Substitutions in a minibinder against a bacterial YlxR domain-containing protein

A tryptophan on one of the target's strands marked the binding site, a surface that also offered several arginines and patches of valine and isoleucine. The target was a bacterial YlxR domain-containing protein, and its partner was a 93-residue minibinder. All structures, and every judgment of whether binding rose, fell or held, were computed rather than measured.

Target sequence: MAPERTCIGCRQRAPVVDLARISWSDTAAAPVLDIRGSGRGAWLHIDTDCAALTGPEALSRALRRPVDRAQADNLLAGWPTMVVRRPSSKG

Starting binder: MSPAEIERALRRLERRLERARSRAERKRVIRRFMRRHGLAGDFRRLVRNLDRYTRSAREMIDLTVYLLRQTLYAMYHPELDGADEAARRRRQQ

Backbone model:
């Protein structure tokens, strides 16, 4: 069976094919879309409803890093379209 | 599957998707790939996302590869997304 994770927006388990992985980038000092990041990962549905439920508190808790509002807004800008338009997530 | 094996499989998938001449042919290529990797049960979910969020062949290919990369890493290397357990252990050292 395909792997599942819990979405930080709606708090429901979902197949990973429905989710994007968010991690903390030490280089950017910000949350990023990065499948191979070596830190704690957070998972979010590729839809607008779950992005709307997600803010700096949820990201901070999931990543164990101080995510502020500007960082959350930057990550989630254009979600889920920005996930589709990602030029590369290969690391 | 090692990370190198995952990336080789995805590069091969991407090339096959680029050669396909229709959305229907791309879906058949994806189904075969997913079946080979034990992901047949998620094929319809993946296709739903492709139909909802992609308009061009390039978008379809890119989203497919992106979602399947995440899925294969989650399947074969769960330690990368469960690192809070490892970080918890390291915190105590």
């Amino acid at each position: 069976m395909a792997p599942e994770r819990t979405c930080i927006g709606c708090r429901q388990r979902a197949p990973v094919v429905d989710l994007a992985r968010i991690s903390w980038s030490d280089t950017a000092a910000a949350p990023v879309l990065d499948i191979r990041g070596s830190g704690r990962g957070a998972w979010l549905h590729i839809d607008t409803d779950c992005a709307a439920l997600t803010g700096p508190e949820a990201l901070s808790r999931a990543l164990r890093r101080p995510v502020d509002r500007a960082q959350a807004d930057n990550l989630l800008a254009g979600w889920p379209t920005m996930v589709v338009r990602r030029p590369s997530s290969k690391g | 599957m090692s990370p190198a094996e995952i990336e080789r499989a995805l590069r091969r998938l991407e090339r096959r998707l680029e050669r396909a001449r229709s959305r229907a042919e791309r879906k058949r290529v994806i189904r075969r790939f997913m079946r080979r990797h034990g992901l047949a049960g998620d094929f319809r979910r993946l296709v739903r996302n492709l139909d909802r969020y992609t308009r061009s062949a390039r978008e379809m290919i890119d989203l497919t590869v992106y979602l399947l990369r995440q899925t294969l890493y989650a399947m074969y290397h769960p330690e990368l997304d469960g690192a809070d357990e490892a970080a918890r252990r390291r915190r105590q050292q």

In the starting model, the binder's helix 4 lay across the site, with its Gln70 touching target Trp43 and hydrogen bonding to the backbone of target Leu19 and Arg21. Helix 3 met target Asp18 and Ile46. Each trial modified the best design so far, called the parent sequence.

In trial 1, T71K with D84P greatly reduced predicted target engagement. On helix 4, binder Thr71 had rested against target Pro3 and Val17, and lysine exchanged Val17 for Val16. The proline removed binder Asp84's salt bridge to target Arg40. A long, charged side chain probably suited the nonpolar patch poorly, although this pair alone could not assign blame.

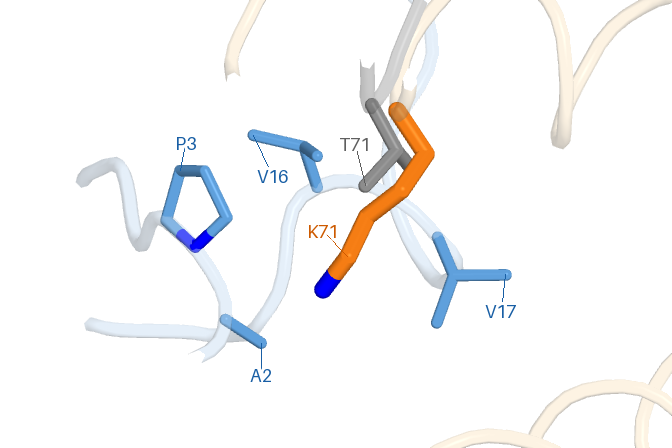
T71K beside target Ala2, Pro3, Val16 and Val17, with the old side chain gray, the new one orange and target residues blue. Throughout, dashed lines are the polar contacts of just the one model drawn; the text follows the consensus of the predictions, so the two can differ.

In trial 2, the predicted affinity with N49Y and A83N trailed that of the parent sequence. Binder Tyr49, on helix 3, still hydrogen bonded to target Asp18, but lost asparagine's bond to the target Val17 backbone and its contact with Ile46. Binder Asn83, in a loop, gained a hydrogen bond to target Arg40 while binder Asp84 lost its salt bridge there. The losses apparently outweighed the gains.

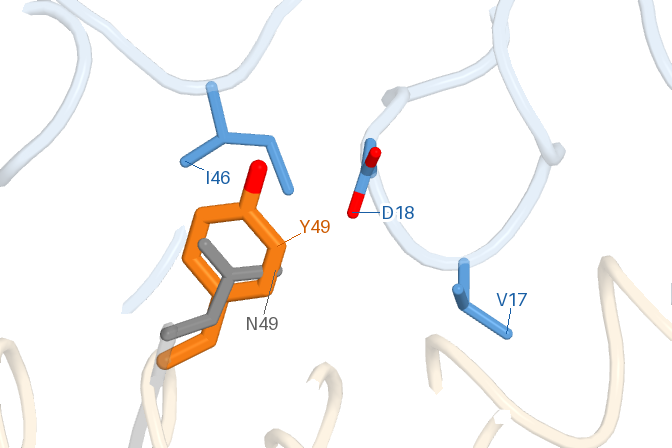
N49Y beside target Val17, Asp18 and Ile46.

Carrying D84V in trial 3, the binder was predicted to bind about as well as the parent sequence, which was retained. Valine on helix 5 gave up the salt bridge to target Arg40 and found no lasting replacement. That bridge therefore seemed dispensable, as ion pairs exposed to water often are.

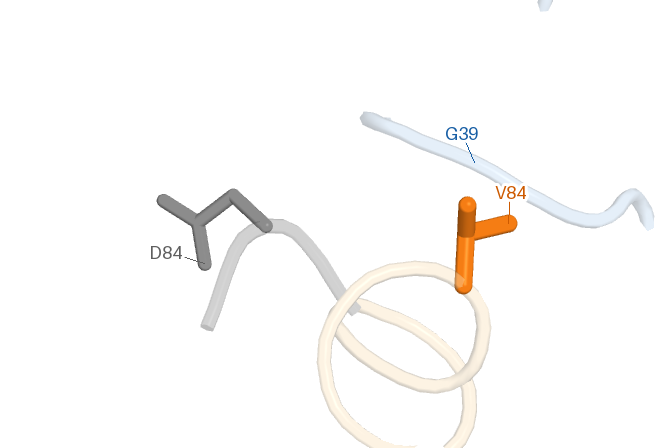
D84V near target Gly39, with the old binder laid onto the new pose.

Trial 4 evaluated T71F alone, and the prediction was strongly unfavorable. Phenylalanine kept threonine's contacts with target Pro3 and Val17 and added Ala2 and Val16, but binder Leu39 lost target Ala2, and the bridge to target Arg40 disappeared. Touching more residues did not mean fitting better: the ring may have been too bulky for this spot.

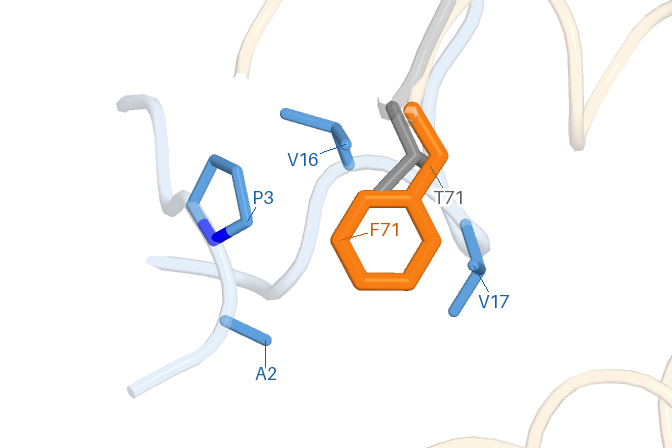
T71F among target Ala2, Pro3, Val16 and Val17.

In trial 5, L80Y left modelled engagement comparable and was not kept. Binder Leu80, in a loop, had made a backbone hydrogen bond to target Arg21, whereas tyrosine leaned against target Arg36. Binder Tyr66 meanwhile gained a bond to the target Arg21 backbone, so the exchange may have been roughly even.

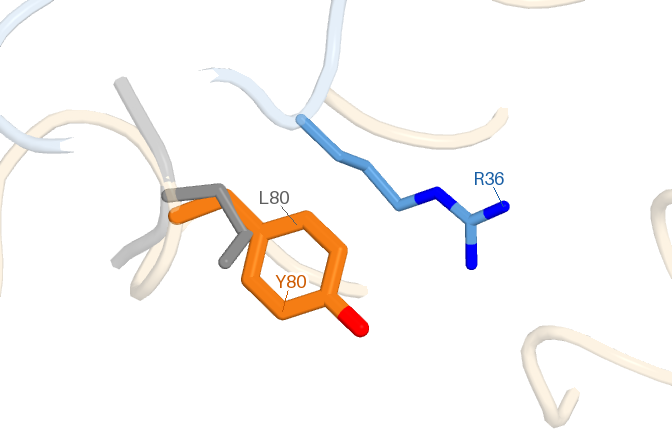
L80Y beside target Arg36.

In trial 6, the expected affinity with L63I and D81W roughly equaled that of the parent sequence, and neither was adopted. On helix 4, binder Ile63 added target Val83 to the existing Val84 contact. In the loop, binder Trp81 lost aspartate's salt bridge to target Arg5, but stayed against target Arg21 and Trp43 and bonded to the backbone of Ile35 and Gly39. These gains may have been offset by the lost bridge and by binder Arg88 approaching the similarly charged target Arg5.

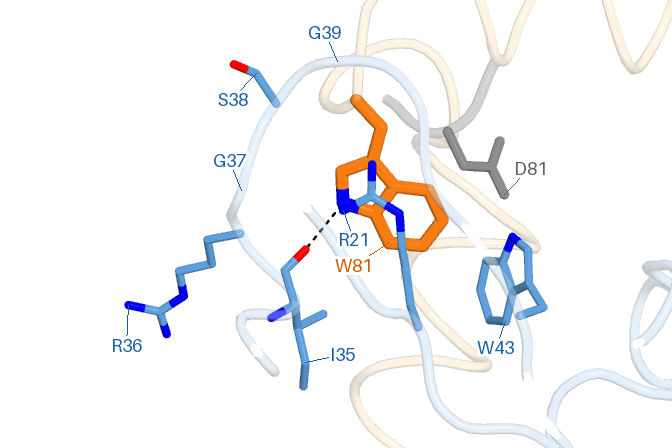
D81W near target Arg21, Ile35, Gly39 and Trp43, with the old binder laid onto the new pose.

Carrying R45F and D81R in trial 7, the binder was predicted to bind far worse. Binder Arg45, on helix 3, had paired with target Asp18, and binder Asp81 with target Arg5. The variant could not be placed reliably, so its contacts were unknown. Removing both pairs while bringing a positive charge toward the target's arginines was a plausible cause.

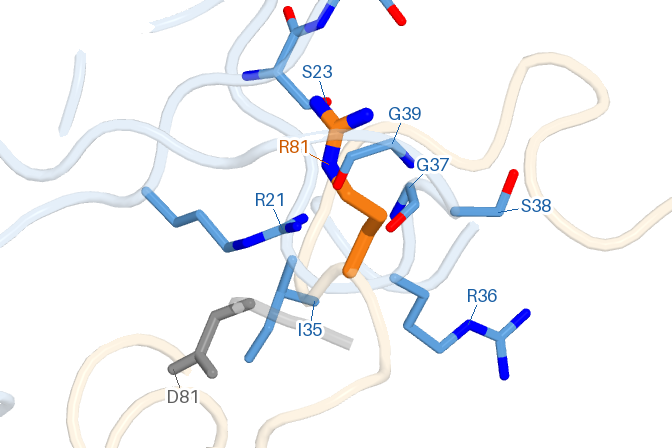
D81R near target Arg21, Ile35 and Arg36, with the variant laid onto the earlier design's pose.

Trial 8 evaluated T71I with P78E, and the computed verdict was unfavorable. Binder Ile71 touched target Ala2, Val16 and Val17 but let go of Pro3. The binder's loop residue Pro78 had only grazed target Arg5, and glutamate formed no lasting contact. Although branched like threonine, isoleucine may still have been too large.

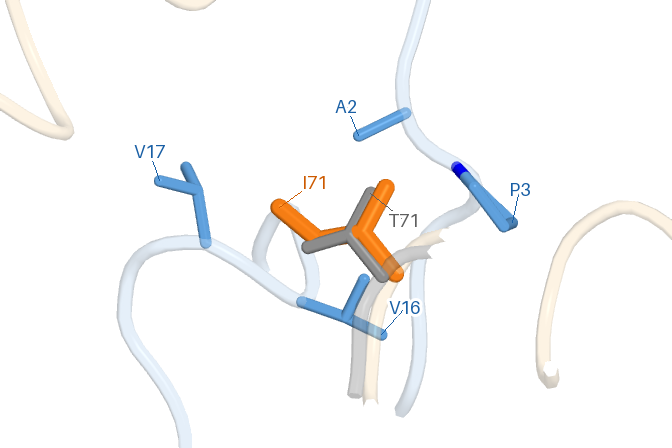
T71I among target Ala2, Pro3, Val16 and Val17.

In trial 9, E59Y with T71L reduced predicted engagement. Binder position 59, on helix 4, stayed peripheral, brushing target Arg85 instead of Val84. Binder Leu71 kept target Pro3 but traded Val17 for Val16, and binder Leu39 again lost target Ala2. This too suggested limited room around position 71.

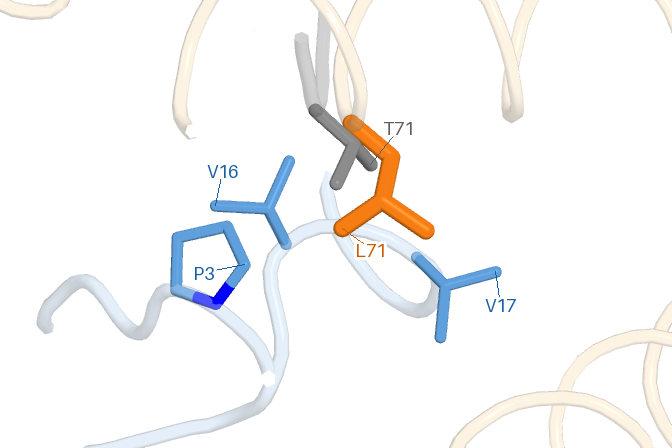
T71L beside target Pro3, Val16 and Val17.

In trial 10, the predicted affinity conferred by D42V exceeded that of the parent sequence. Binder Asp42, in a loop, had lain against target Ala2 and Val17, and valine kept both while adding Pro15. These nonpolar side chains offered a carboxylate no partner, so a small hydrophobic residue probably cost less to bury. D42V was carried forward.

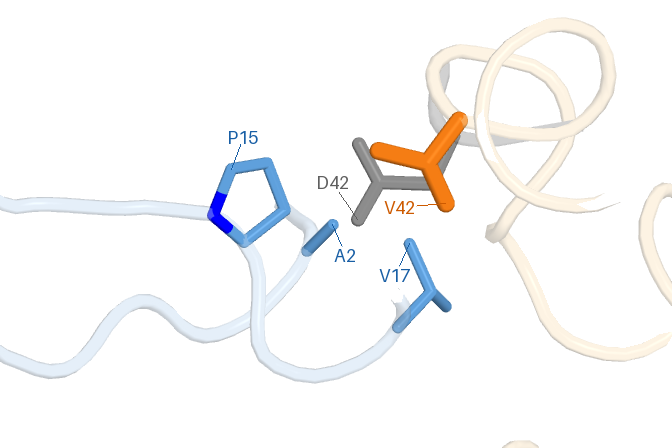
D42V beside target Ala2, Pro15 and Val17.

Carrying P3E and E85D in trial 11, the binder was expected to bind better than the new parent sequence. The binder's own Pro3, on helix 1, had scarcely reached target Arg36, whereas glutamate formed a salt bridge with it. Binder position 85, on helix 5, had no stable contact before or after, and binder Tyr53 gained target Val84. The new bridge was the likelier contributor, though it was not tested alone. Both substitutions were kept.

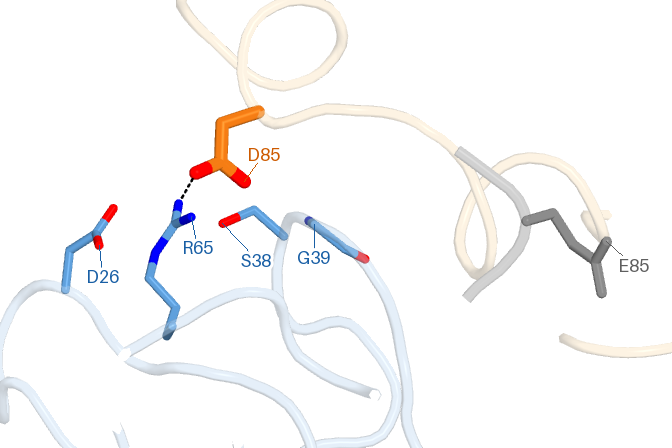
E85D with target Asp26, Ser38, Gly39 and Arg65, the old binder laid onto the new pose.

Trial 12 evaluated R45Y with D85N, and the prediction was strongly unfavorable. Binder Tyr45 touched target Pro15, Val17 and Asp18 but could not reproduce arginine's salt bridge to Asp18. Binder Asn85 made no lasting contact, and binder Asp81 lost a salt bridge it had by then formed with target Arg21. Aromatic packing seemed a poor replacement for charge pairing.

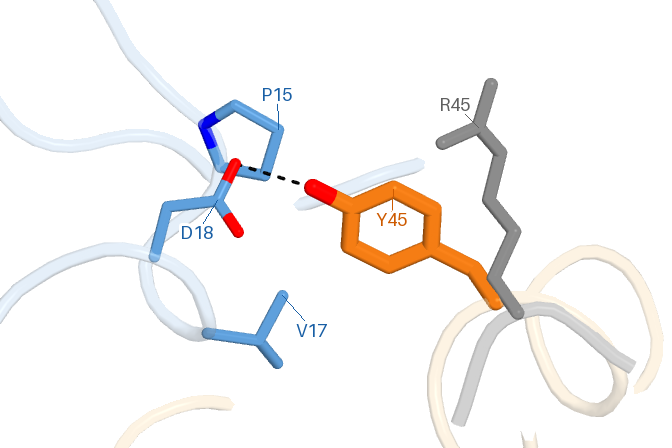
R45Y beside target Pro15, Val17 and Asp18, with the old binder laid onto the new pose.

In trial 13, R45M with N49W sharply reduced modelled engagement. Binder Met45 gave up the salt bridge to target Asp18, while binder Trp49 kept a hydrogen bond to Asp18 but lost the one to the target Val17 backbone. The binder shifted, separating its Val42 from target Val17 and its Tyr53 from target Ile46. The missing charge, the added bulk or both could have been responsible.

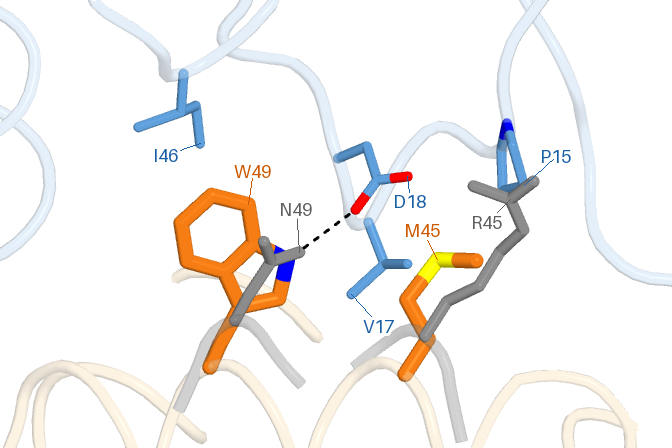
N49W and R45M beside target Pro15, Val17, Asp18 and Ile46.

In trial 14, the predicted affinity with N49L and L63F surpassed that of the parent sequence. Binder Leu49 surrendered asparagine's hydrogen bonds and only skimmed the target. Binder Phe63 extended beyond leucine's contact with target Val84 to reach Val83 and Ile46, while binder Leu67 lost target Ile46. The ring plausibly filled this hydrophobic patch better, but the credit could not be divided. Both substitutions were carried forward.

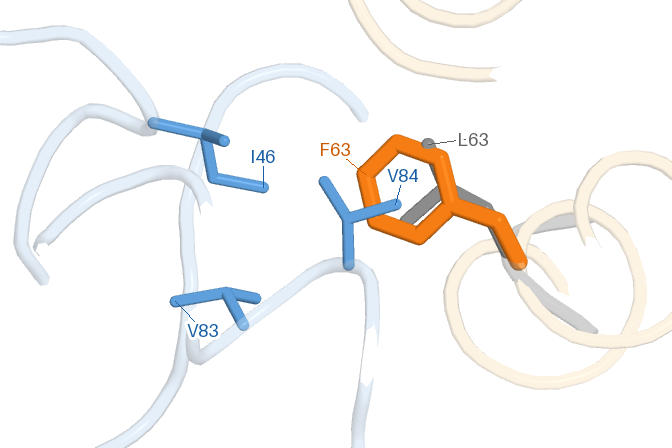
L63F beside target Ile46, Val83 and Val84.

Carrying T71L and D81W in trial 15, the binder was predicted to bind worse. Binder Leu71 added target Val16 and Val17 to its Pro3 contact, but binder Leu39, Val42 and Phe63 lost target Ala2, Pro15 and Val83, respectively. Binder Trp81 replaced salt bridges to target Arg5 and Arg21 with packing and a bond to the target Ile35 backbone. Because D81W had been tolerated alongside L63I, suspicion fell mainly on T71L.

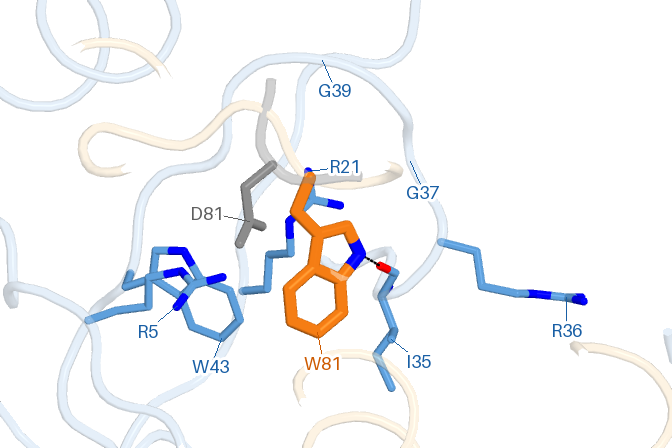
D81W among target Arg5, Arg21, Ile35 and Trp43.

Trial 16 evaluated L50V, and the computed verdict was neutral. Neither side chain at this helix 3 position held a lasting target contact. Binder Leu49 gained target Asp18 while binder Phe63 lost target Val83, adjustments that perhaps cancelled. The substitution was not kept.

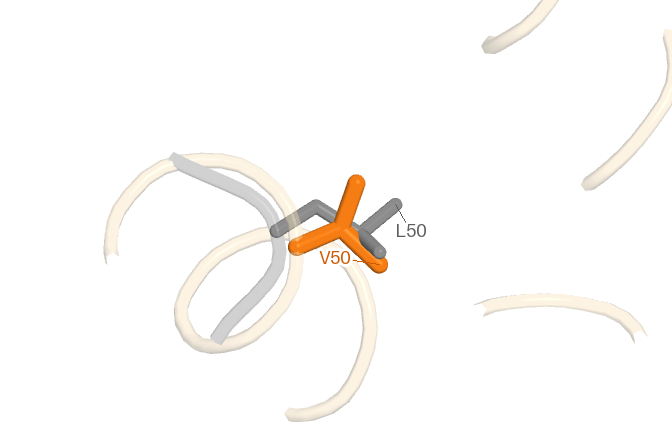
L50V, with no target residue close enough to be drawn.

The best design came from trial 14 and carried P3E, D42V, N49L, L63F and E85D. It was predicted to bind far better than the starting binder, with a confidently modelled interface.

Final binder: MSEAEIERALRRLERRLERARSRAERKRVIRRFMRRHGLAGVFRRLVRLLDRYTRSAREMIDFTVYLLRQTLYAMYHPELDGADDAARRRRQQ

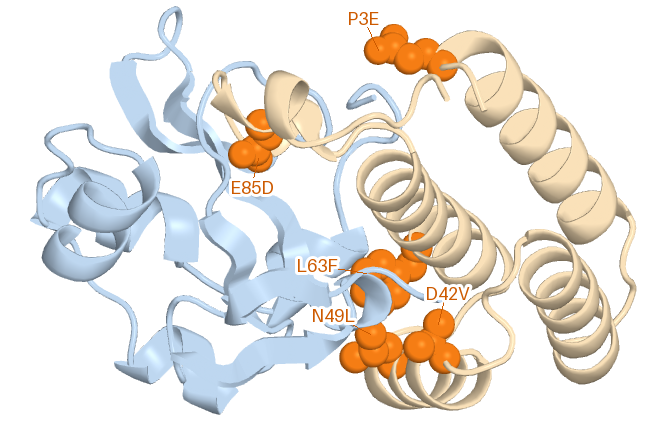
The final complex, with the target pale blue, the binder pale orange and side chains that differ from the start as orange spheres.

Overall, the predictions favored hydrophobic side chains on the target's nonpolar patches: a valine at binder position 42 against target Ala2, Pro15 and Val17, and binder Phe63, introduced with Leu49, against target Ile46, Val83 and Val84. They also favored designs with complementary charges, pairing binder Arg45 with target Asp18, binder Glu3 with target Arg36, and binder Asp81 with target Arg5 and Arg21, although tryptophan at 81 was tolerated once. Binder Gln70 and Tyr53 hydrogen bonded to the target backbone but were never varied, so their importance was inferred from structure alone. The predictions disfavored designs that replaced binder Arg45, put a large aromatic at 49 or placed arginine at 81, all tested only in pairs. Most consistently, they favored keeping the small threonine at binder position 71, where every variant with a larger side chain fared worse.